A binder to this site on the ribonuclease P protein component of a Flavobacteriaceae bacterium faces a mixed chemical surface. Helices set hydrophobic side chains among lysines and a glutamate, and a strand runs nearby. Covering the nonpolar groups is generally favorable, but any polar group that loses its water in the process needs a new partner.

The target sequence is: MLTEKTTFMKPLKKNSKRVFILKKNSSFNKLFSTGKSFHSGDIVLKSFVNDNELNMIRFGFAVVKNPHFNAVKKNRIKRLLKEAVIKKIDFINESFSSGDYIIAFRGSPATDSEYIFKNVFSVLKKVVLSK

The starting antibody Fv is: VH: EVQLQESGPSLVKPSQTLSLTCSVTGDSIRRRPSSWIRKFPGNKLEYMGYIFLANYTYYHPSLKSRISITRDTSKNQHYLQLSSVTTEDTATYYCANTPPEYWGEGTLVTVSA VL: DIVLTQSPATLSVTPGDSVSLSCRASQSLYDYLHWYQQKSHESPRLLIKYASESMSGIPSRFSGSGSGTDFTLSINSVETEDFGMYFCQQSESEPLTFGGGTKLEIK

Folding the sequences together gives this model.
Amino acid sequence: MLTEKTTFMKPLKKNSKRVFILKKNSSFNKLFSTGKSFHSGDIVLKSFVNDNELNMIRFGFAVVKNPHFNAVKKNRIKRLLKEAVIKKIDFINESFSSGDYIIAFRGSPATDSEYIFKNVFSVLKKVVLSK
Amino acid sequence: EVQLQESGPSLVKPSQTLSLTCSVTGDSIRRRPSSWIRKFPGNKLEYMGYIFLANYTYYHPSLKSRISITRDTSKNQHYLQLSSVTTEDTATYYCANTPPEYWGEGTLVTVSA
Amino acid sequence: DIVLTQSPATLSVTPGDSVSLSCRASQSLYDYLHWYQQKSHESPRLLIKYASESMSGIPSRFSGSGSGTDFTLSINSVETEDFGMYFCQQSESEPLTFGGGTKLEIK
Repeated sequence: MLTEKTTFMKPLKKNSKRVFILKKNSSFNKLFSTGKSFHSGDIVLKSFVNDNELNMIRFGFAVVKNPHFNAVKKNRIKRLLKEAVIKKIDFINESFSSGDYIIAFRGSPATDSEYIFKNVFSVLKKVVLSK
Repeated sequence: EVQLQESGPSLVKPSQTLSLTCSVTGDSIRRRPSSWIRKFPGNKLEYMGYIFLANYTYYHPSLKSRISITRDTSKNQHYLQLSSVTTEDTATYYCANTPPEYWGEGTLVTVSA
Repeated sequence: DIVLTQSPATLSVTPGDSVSLSCRASQSLYDYLHWYQQKSHESPRLLIKYASESMSGIPSRFSGSGSGTDFTLSINSVETEDFGMYFCQQSESEPLTFGGGTKLEIK
């Protein structure tokens, strides 16, 4: 049943009306293991189109386990992944089907932002081209 | 049923701009990106580019300085402009959605002095 | 640029034969490989998307397989209507590229 009265759907970007944060929960972990995969370089996107969630798009961000990561490095990469998606929010809002999406990074913690932005957009385009 | 139809000149002189229109019926061009593909003599296909909503385009690098793909969603049309054409641009031009599932009939464009 | 090499360039068969058309990529595509048929005087038709996903309305005798760099379009029991050109196309990396095609012709 409803367990979190204070939980508010957090927009990915201020004033976004249909693009939200996907909270890490059991659905997140299941989506990561069973979702349709899209690849570009060290970026993987998992998707689950959900007709039951009318006009809502949710994005989650993850870093694949790697001994070269610590918490600081993970948070940097997650922030860059989120920024990459925010830079393309109009593209997503207009072009994506409603559902849940996870962008995961499987590369070096030293990867620069330009590489991440390029490959995140590449994988976003692949989702739309696959529709 | 989704249908796409190319229209425009069949003969263009070198150095001119080739302009083609794709008219779409049976679906909205807002639903999927819009593409242009051409087929050269000898059966070689080239993916020229595509346009997403929100003003994002992709162009083949060899065409990037000469190509423009645009759309008018109120007319349900998308357009190709290719400037500074040469005889090497002679081809059958197709419009399509993405992945190219629905293709236009194709229009042969000859570039000749 | 990803190069797609289709082989053979021409495949001569008798109706009823089963055939396989090859598309080999210069780098991994995962499953971002699509197959098209183009008959004389027609536009291309998408047969298979994402290596093995058959499009609606495509005869069951067509199937796709492979991943990574090696992909196959199989036609079980070729019919006379199947003769024409077959192209593979990749959508893994820009620029998007097509293979050179395989001509399927009557023996």

Residues are numbered sequentially along each chain, and those of the binder are marked heavy-chain or light-chain. All structures and effects described here are computed, and none has been confirmed by experiment. Each trial makes a substitution in the working design, the best so far, and is judged against it.

The first trial, heavy-chain Y56W, is predicted to destabilize the complex. The tyrosine, in CDR-H2, rests against target K88, F91 and F121. With tryptophan the antibody cannot be placed reliably on the target, so a poor fit of the larger ring is only a possible explanation.

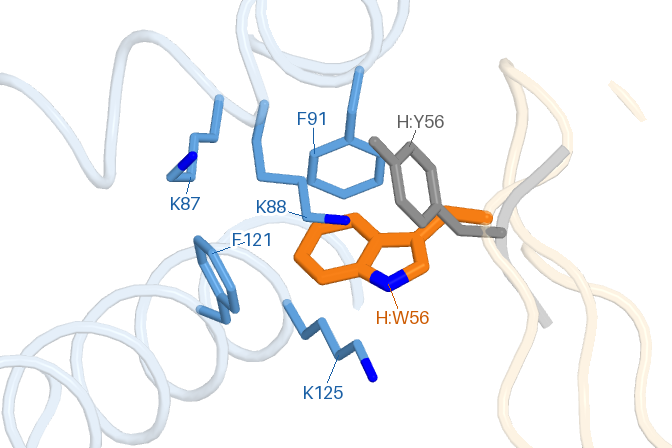
Heavy-chain Y56W near target K88, F91 and F121, with the old side chain in gray, the new one in orange and target residues in blue. The close-ups each come from a single predicted structure, whose polar contacts are dashed; the description keeps to bonds found in a majority of the models.

Heavy-chain F52G, in the same loop, is predicted to be very harmful. The phenylalanine lies across target F91, K125, V128 and L129, a largely nonpolar helical patch. The glycine variant has no dependable binding geometry, plausibly because nothing remains at this position to cover the patch.

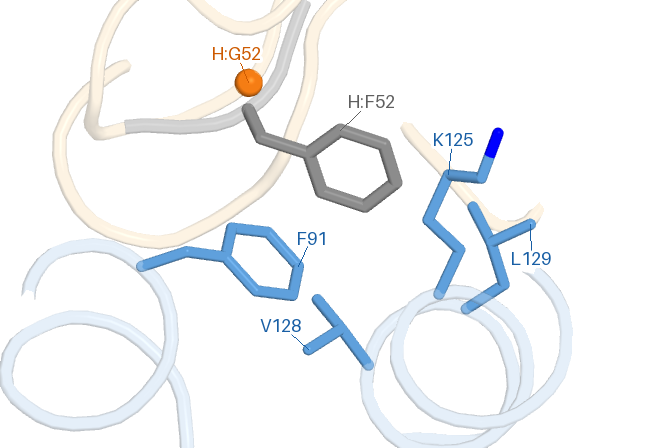
Heavy-chain F52G with target F91, K125, V128 and L129.

With light-chain E92D in CDR-L3, the antibody is expected to be a stronger binder, and it becomes the working design. Glutamate and aspartate each form a salt bridge with target K126 and hydrogen-bond to it through their own backbone. The unchanged contacts do not explain the gain, though the shorter acid may hold the lysine with less loss of flexibility.

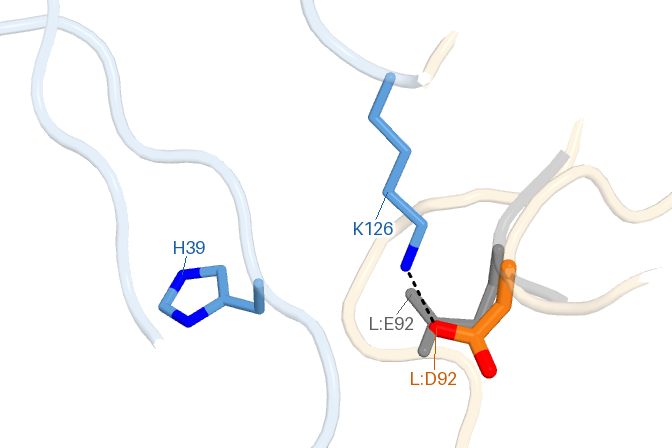
Light-chain E92D with target H39 and K126.

Light-chain Y30G is predicted to destabilize the complex severely. This CDR-L1 tyrosine leans on target H39 and hydrogen-bonds to target R106, whereas glycine only grazes the histidine. A new contact between heavy-chain P99 and target S130 apparently cannot make up for the missing side chain.

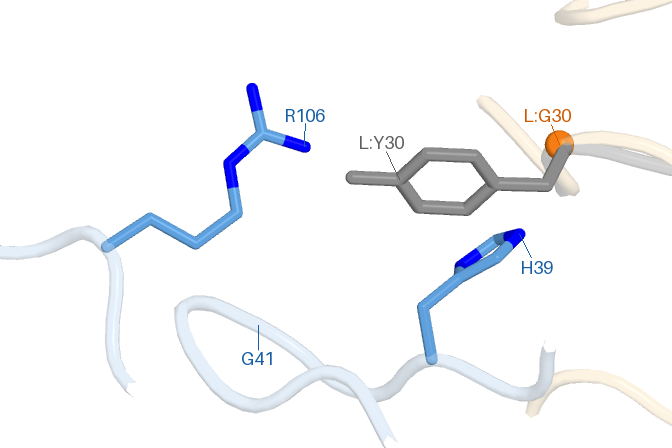
Light-chain Y30G with target H39, G41 and R106.

Light-chain Y30R is expected to give a much weaker binder. The tyrosine's contacts with target H39 and R106 give way to an arrangement too uncertain to interpret. Repulsion from the target arginine may contribute, but loss of the phenolic ring would account for both this result and that of glycine.

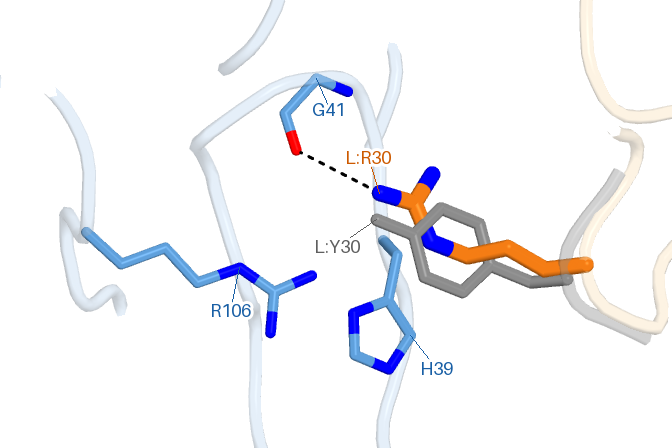
Light-chain Y30R beside target H39, G41 and R106.

The substitution light-chain L96F, in CDR-L3, is predicted to stabilize the complex and is carried forward. Leucine makes no consistent contact with the target, while phenylalanine reaches target L129. Heavy-chain T98 also gains a hydrogen bond to the backbone of that residue. The larger side chain probably fills a gap and helps seat the target leucine between the two antibody chains.

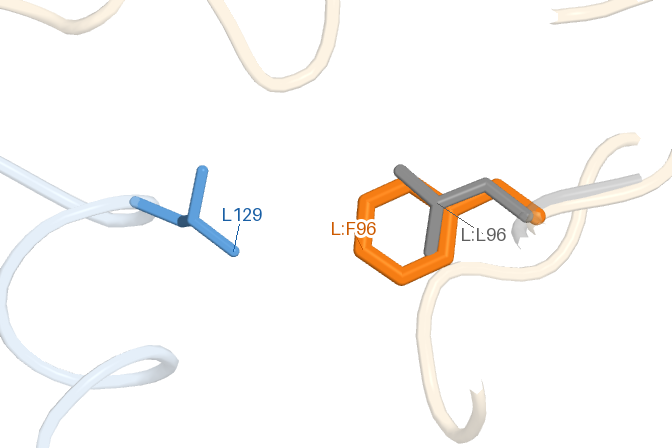
Light-chain L96F with target L129.

Heavy-chain L53G is predicted to be harmless but brings no clear benefit, so the working design keeps leucine. That CDR-H2 side chain touches target F91 and E94. Glycine scarcely reaches the glutamate, but the backbone of neighboring heavy-chain A54 now hydrogen-bonds to it, which may offset the lost packing.

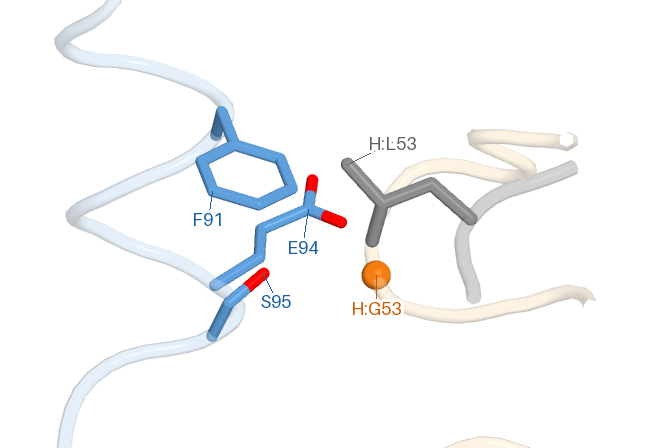
Heavy-chain L53G with target F91, E94 and S95.

For light-chain Y32F, in CDR-L1, the prediction is a strongly destabilized complex. The tyrosine hydrogen-bonds to the backbone of target H39 and lies against target K126; with phenylalanine, no well-defined complex emerges. Since the two residues differ only by a hydroxyl, that hydrogen bond is likely to be an important anchor.

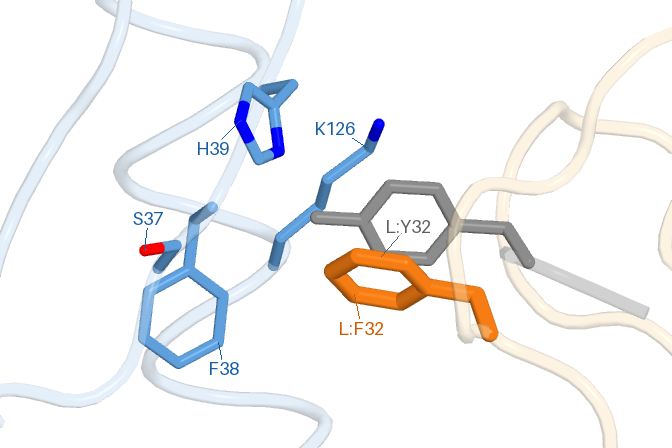
Light-chain Y32F with target S37, F38, H39 and K126.

Heavy-chain Y50K, in CDR-H2, is predicted to be harmful. Lysine preserves the tyrosine's contact with target L129, and heavy-chain L53 picks up target S95, but heavy-chain T98 loses its hydrogen bond to the target L129 backbone. A flexible, charged side chain may position that leucine less well than an aromatic ring does.

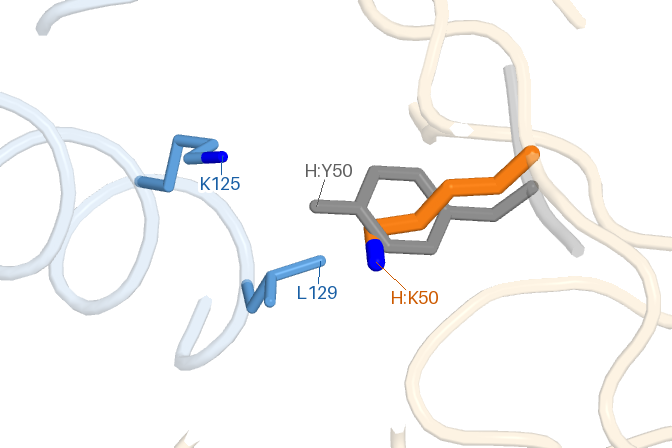
Heavy-chain Y50K with target K125 and L129.

Heavy-chain F52M is predicted to be helpful and enters the working design. By this stage the phenylalanine contacts only target V128, having covered more in the starting complex. Methionine spans target F91, K125, V128 and L129, and heavy-chain A54 comes to rest on target E94. Taken with the glycine result, this suggests that the position needs nonpolar bulk, and that a pliable side chain follows the helical surface better in the present setting.

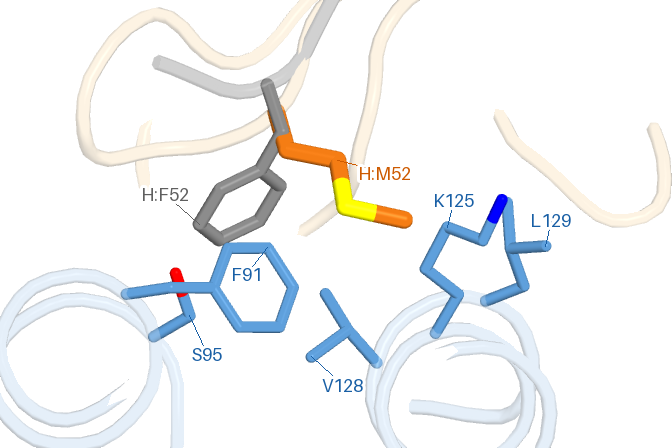
Heavy-chain F52M with target F91, K125, V128 and L129.

A weaker binder is expected from light-chain Y32G. Glycine keeps neither the hydrogen bond to the target H39 backbone nor the contact with target K126, and the salt bridge from light-chain D92 to that lysine disappears too. The tyrosine ring may therefore help hold the lysine where the acid can reach it.

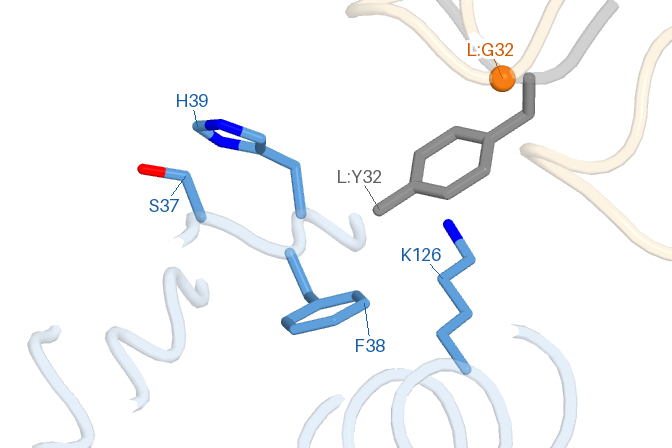
Light-chain Y32G beside target F38, H39 and K126.

Heavy-chain Y50R is predicted to destabilize the complex greatly. Tyrosine sits against target L129, but the arginine variant has no trustworthy placement from which to read contacts. As with lysine, a positive charge may be ill suited to a spot beside this leucine and near target K125.

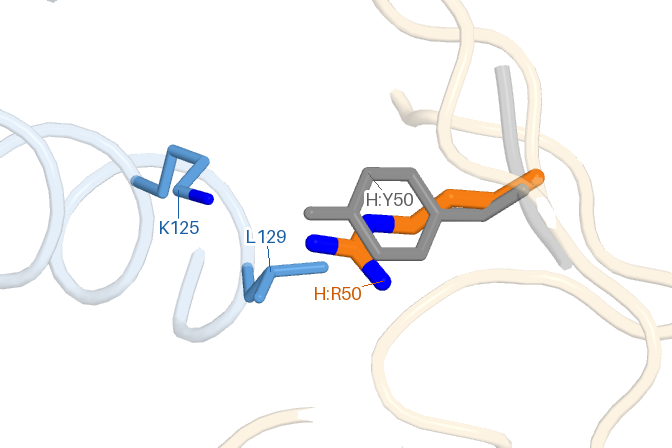
Heavy-chain Y50R, laid onto the working design's pose, with target K125 and L129.

In CDR-H1, heavy-chain P33V is predicted to leave stability about the same and is not adopted. Proline touches target V128 and L129, while valine touches only the latter. Either compact nonpolar residue seems adequate here.

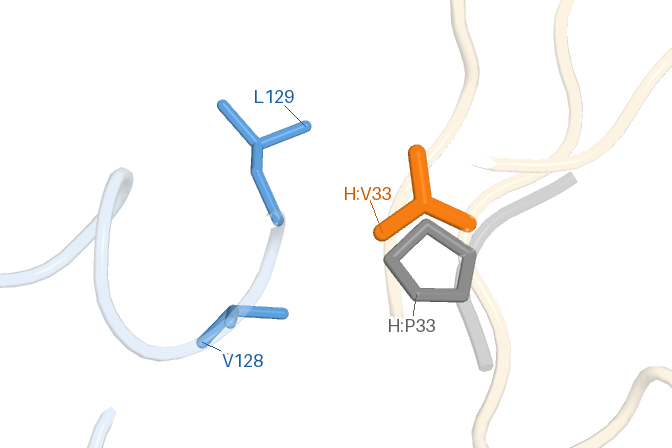
Heavy-chain P33V with target V128 and L129.

The heavy-chain Y50N variant is expected to be a weaker binder. Asparagine gives up the tyrosine's contact with target L129, and other CDR-H2 contacts shift. Heavy-chain M52 loses target V128, heavy-chain Y56 exchanges target K125 for K88, and heavy-chain A54 trades packing against target E94 for a backbone hydrogen bond. The tyrosine ring plausibly helps set the position of the whole loop.

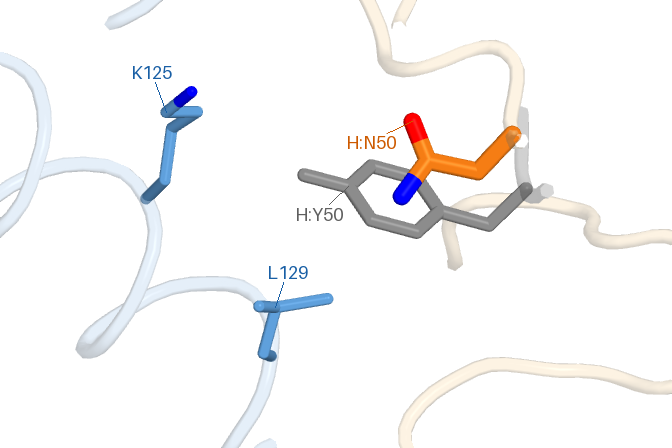
Heavy-chain Y50N beside target K125 and L129.

Light-chain Y32L is predicted to be harmful. Leucine still meets target K126 but cannot supply the hydrogen bond to the target H39 backbone. Farther off, heavy-chain A54 parts from target E94 and heavy-chain Y56 from target F91. The missing hydroxyl is common to every replacement tried here, although the contacts do not explain why phenylalanine fares worst.

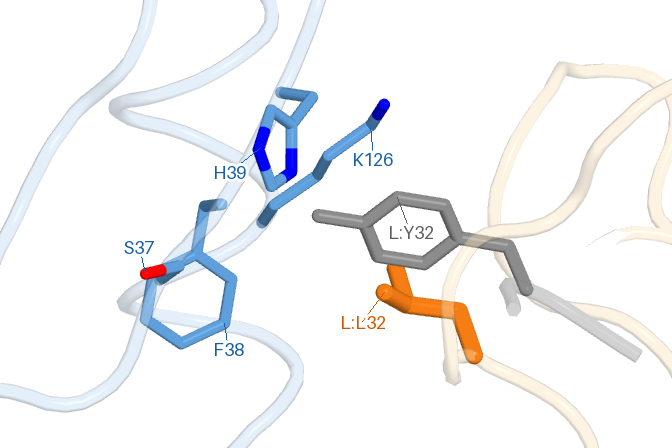
Light-chain Y32L near target F38, H39 and K126.

The best design overall is the one reached in the tenth trial, combining heavy-chain F52M with light-chain E92D/L96F. It is expected to be a much stronger binder than the starting antibody, and its interface is modelled with confidence.

Its sequence is: VH: EVQLQESGPSLVKPSQTLSLTCSVTGDSIRRRPSSWIRKFPGNKLEYMGYIMLANYTYYHPSLKSRISITRDTSKNQHYLQLSSVTTEDTATYYCANTPPEYWGEGTLVTVSA VL: DIVLTQSPATLSVTPGDSVSLSCRASQSLYDYLHWYQQKSHESPRLLIKYASESMSGIPSRFSGSGSGTDFTLSINSVETEDFGMYFCQQSDSEPFTFGGGTKLEIK

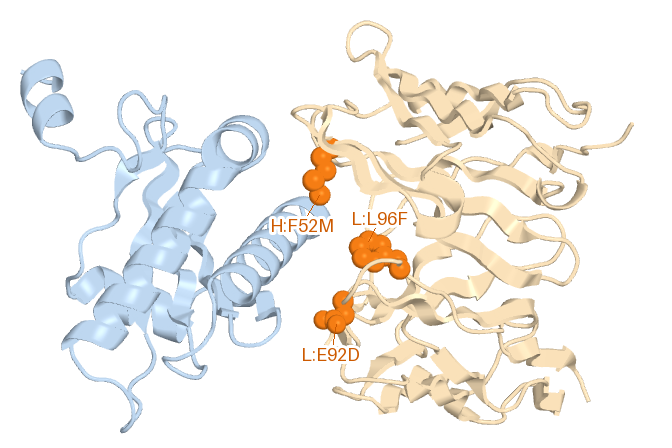
The whole final complex, with the target in pale blue, the binder in pale orange and the side chains of heavy-chain F52M and light-chain E92D/L96F as orange spheres.

For this target, the predictions favor enclosing target L129 and the adjoining helical patch with large, uncharged side chains: tyrosine at heavy-chain 50, methionine at heavy-chain 52 and phenylalanine at light-chain 96. Heavy-chain T98 adds a hydrogen bond to that leucine's backbone, and tyrosine is preferred to tryptophan at heavy-chain 56, over target F91 and F121. On the polar side, they favor tyrosines at light-chain 30 and 32, the first resting on target H39 and the second bonding to its backbone, with aspartate at light-chain 92 paired to target K126. Light-chain E94 pairs with target K125 in the model, though its contribution is untested.

Heavy-chain 33 and 53 appear more tolerant, at least of the substitutions tried. The predictions argue against glycine at heavy-chain 52, a positive or small polar residue at heavy-chain 50, glycine or arginine at light-chain 30, and loss of the tyrosine hydroxyl at light-chain 32.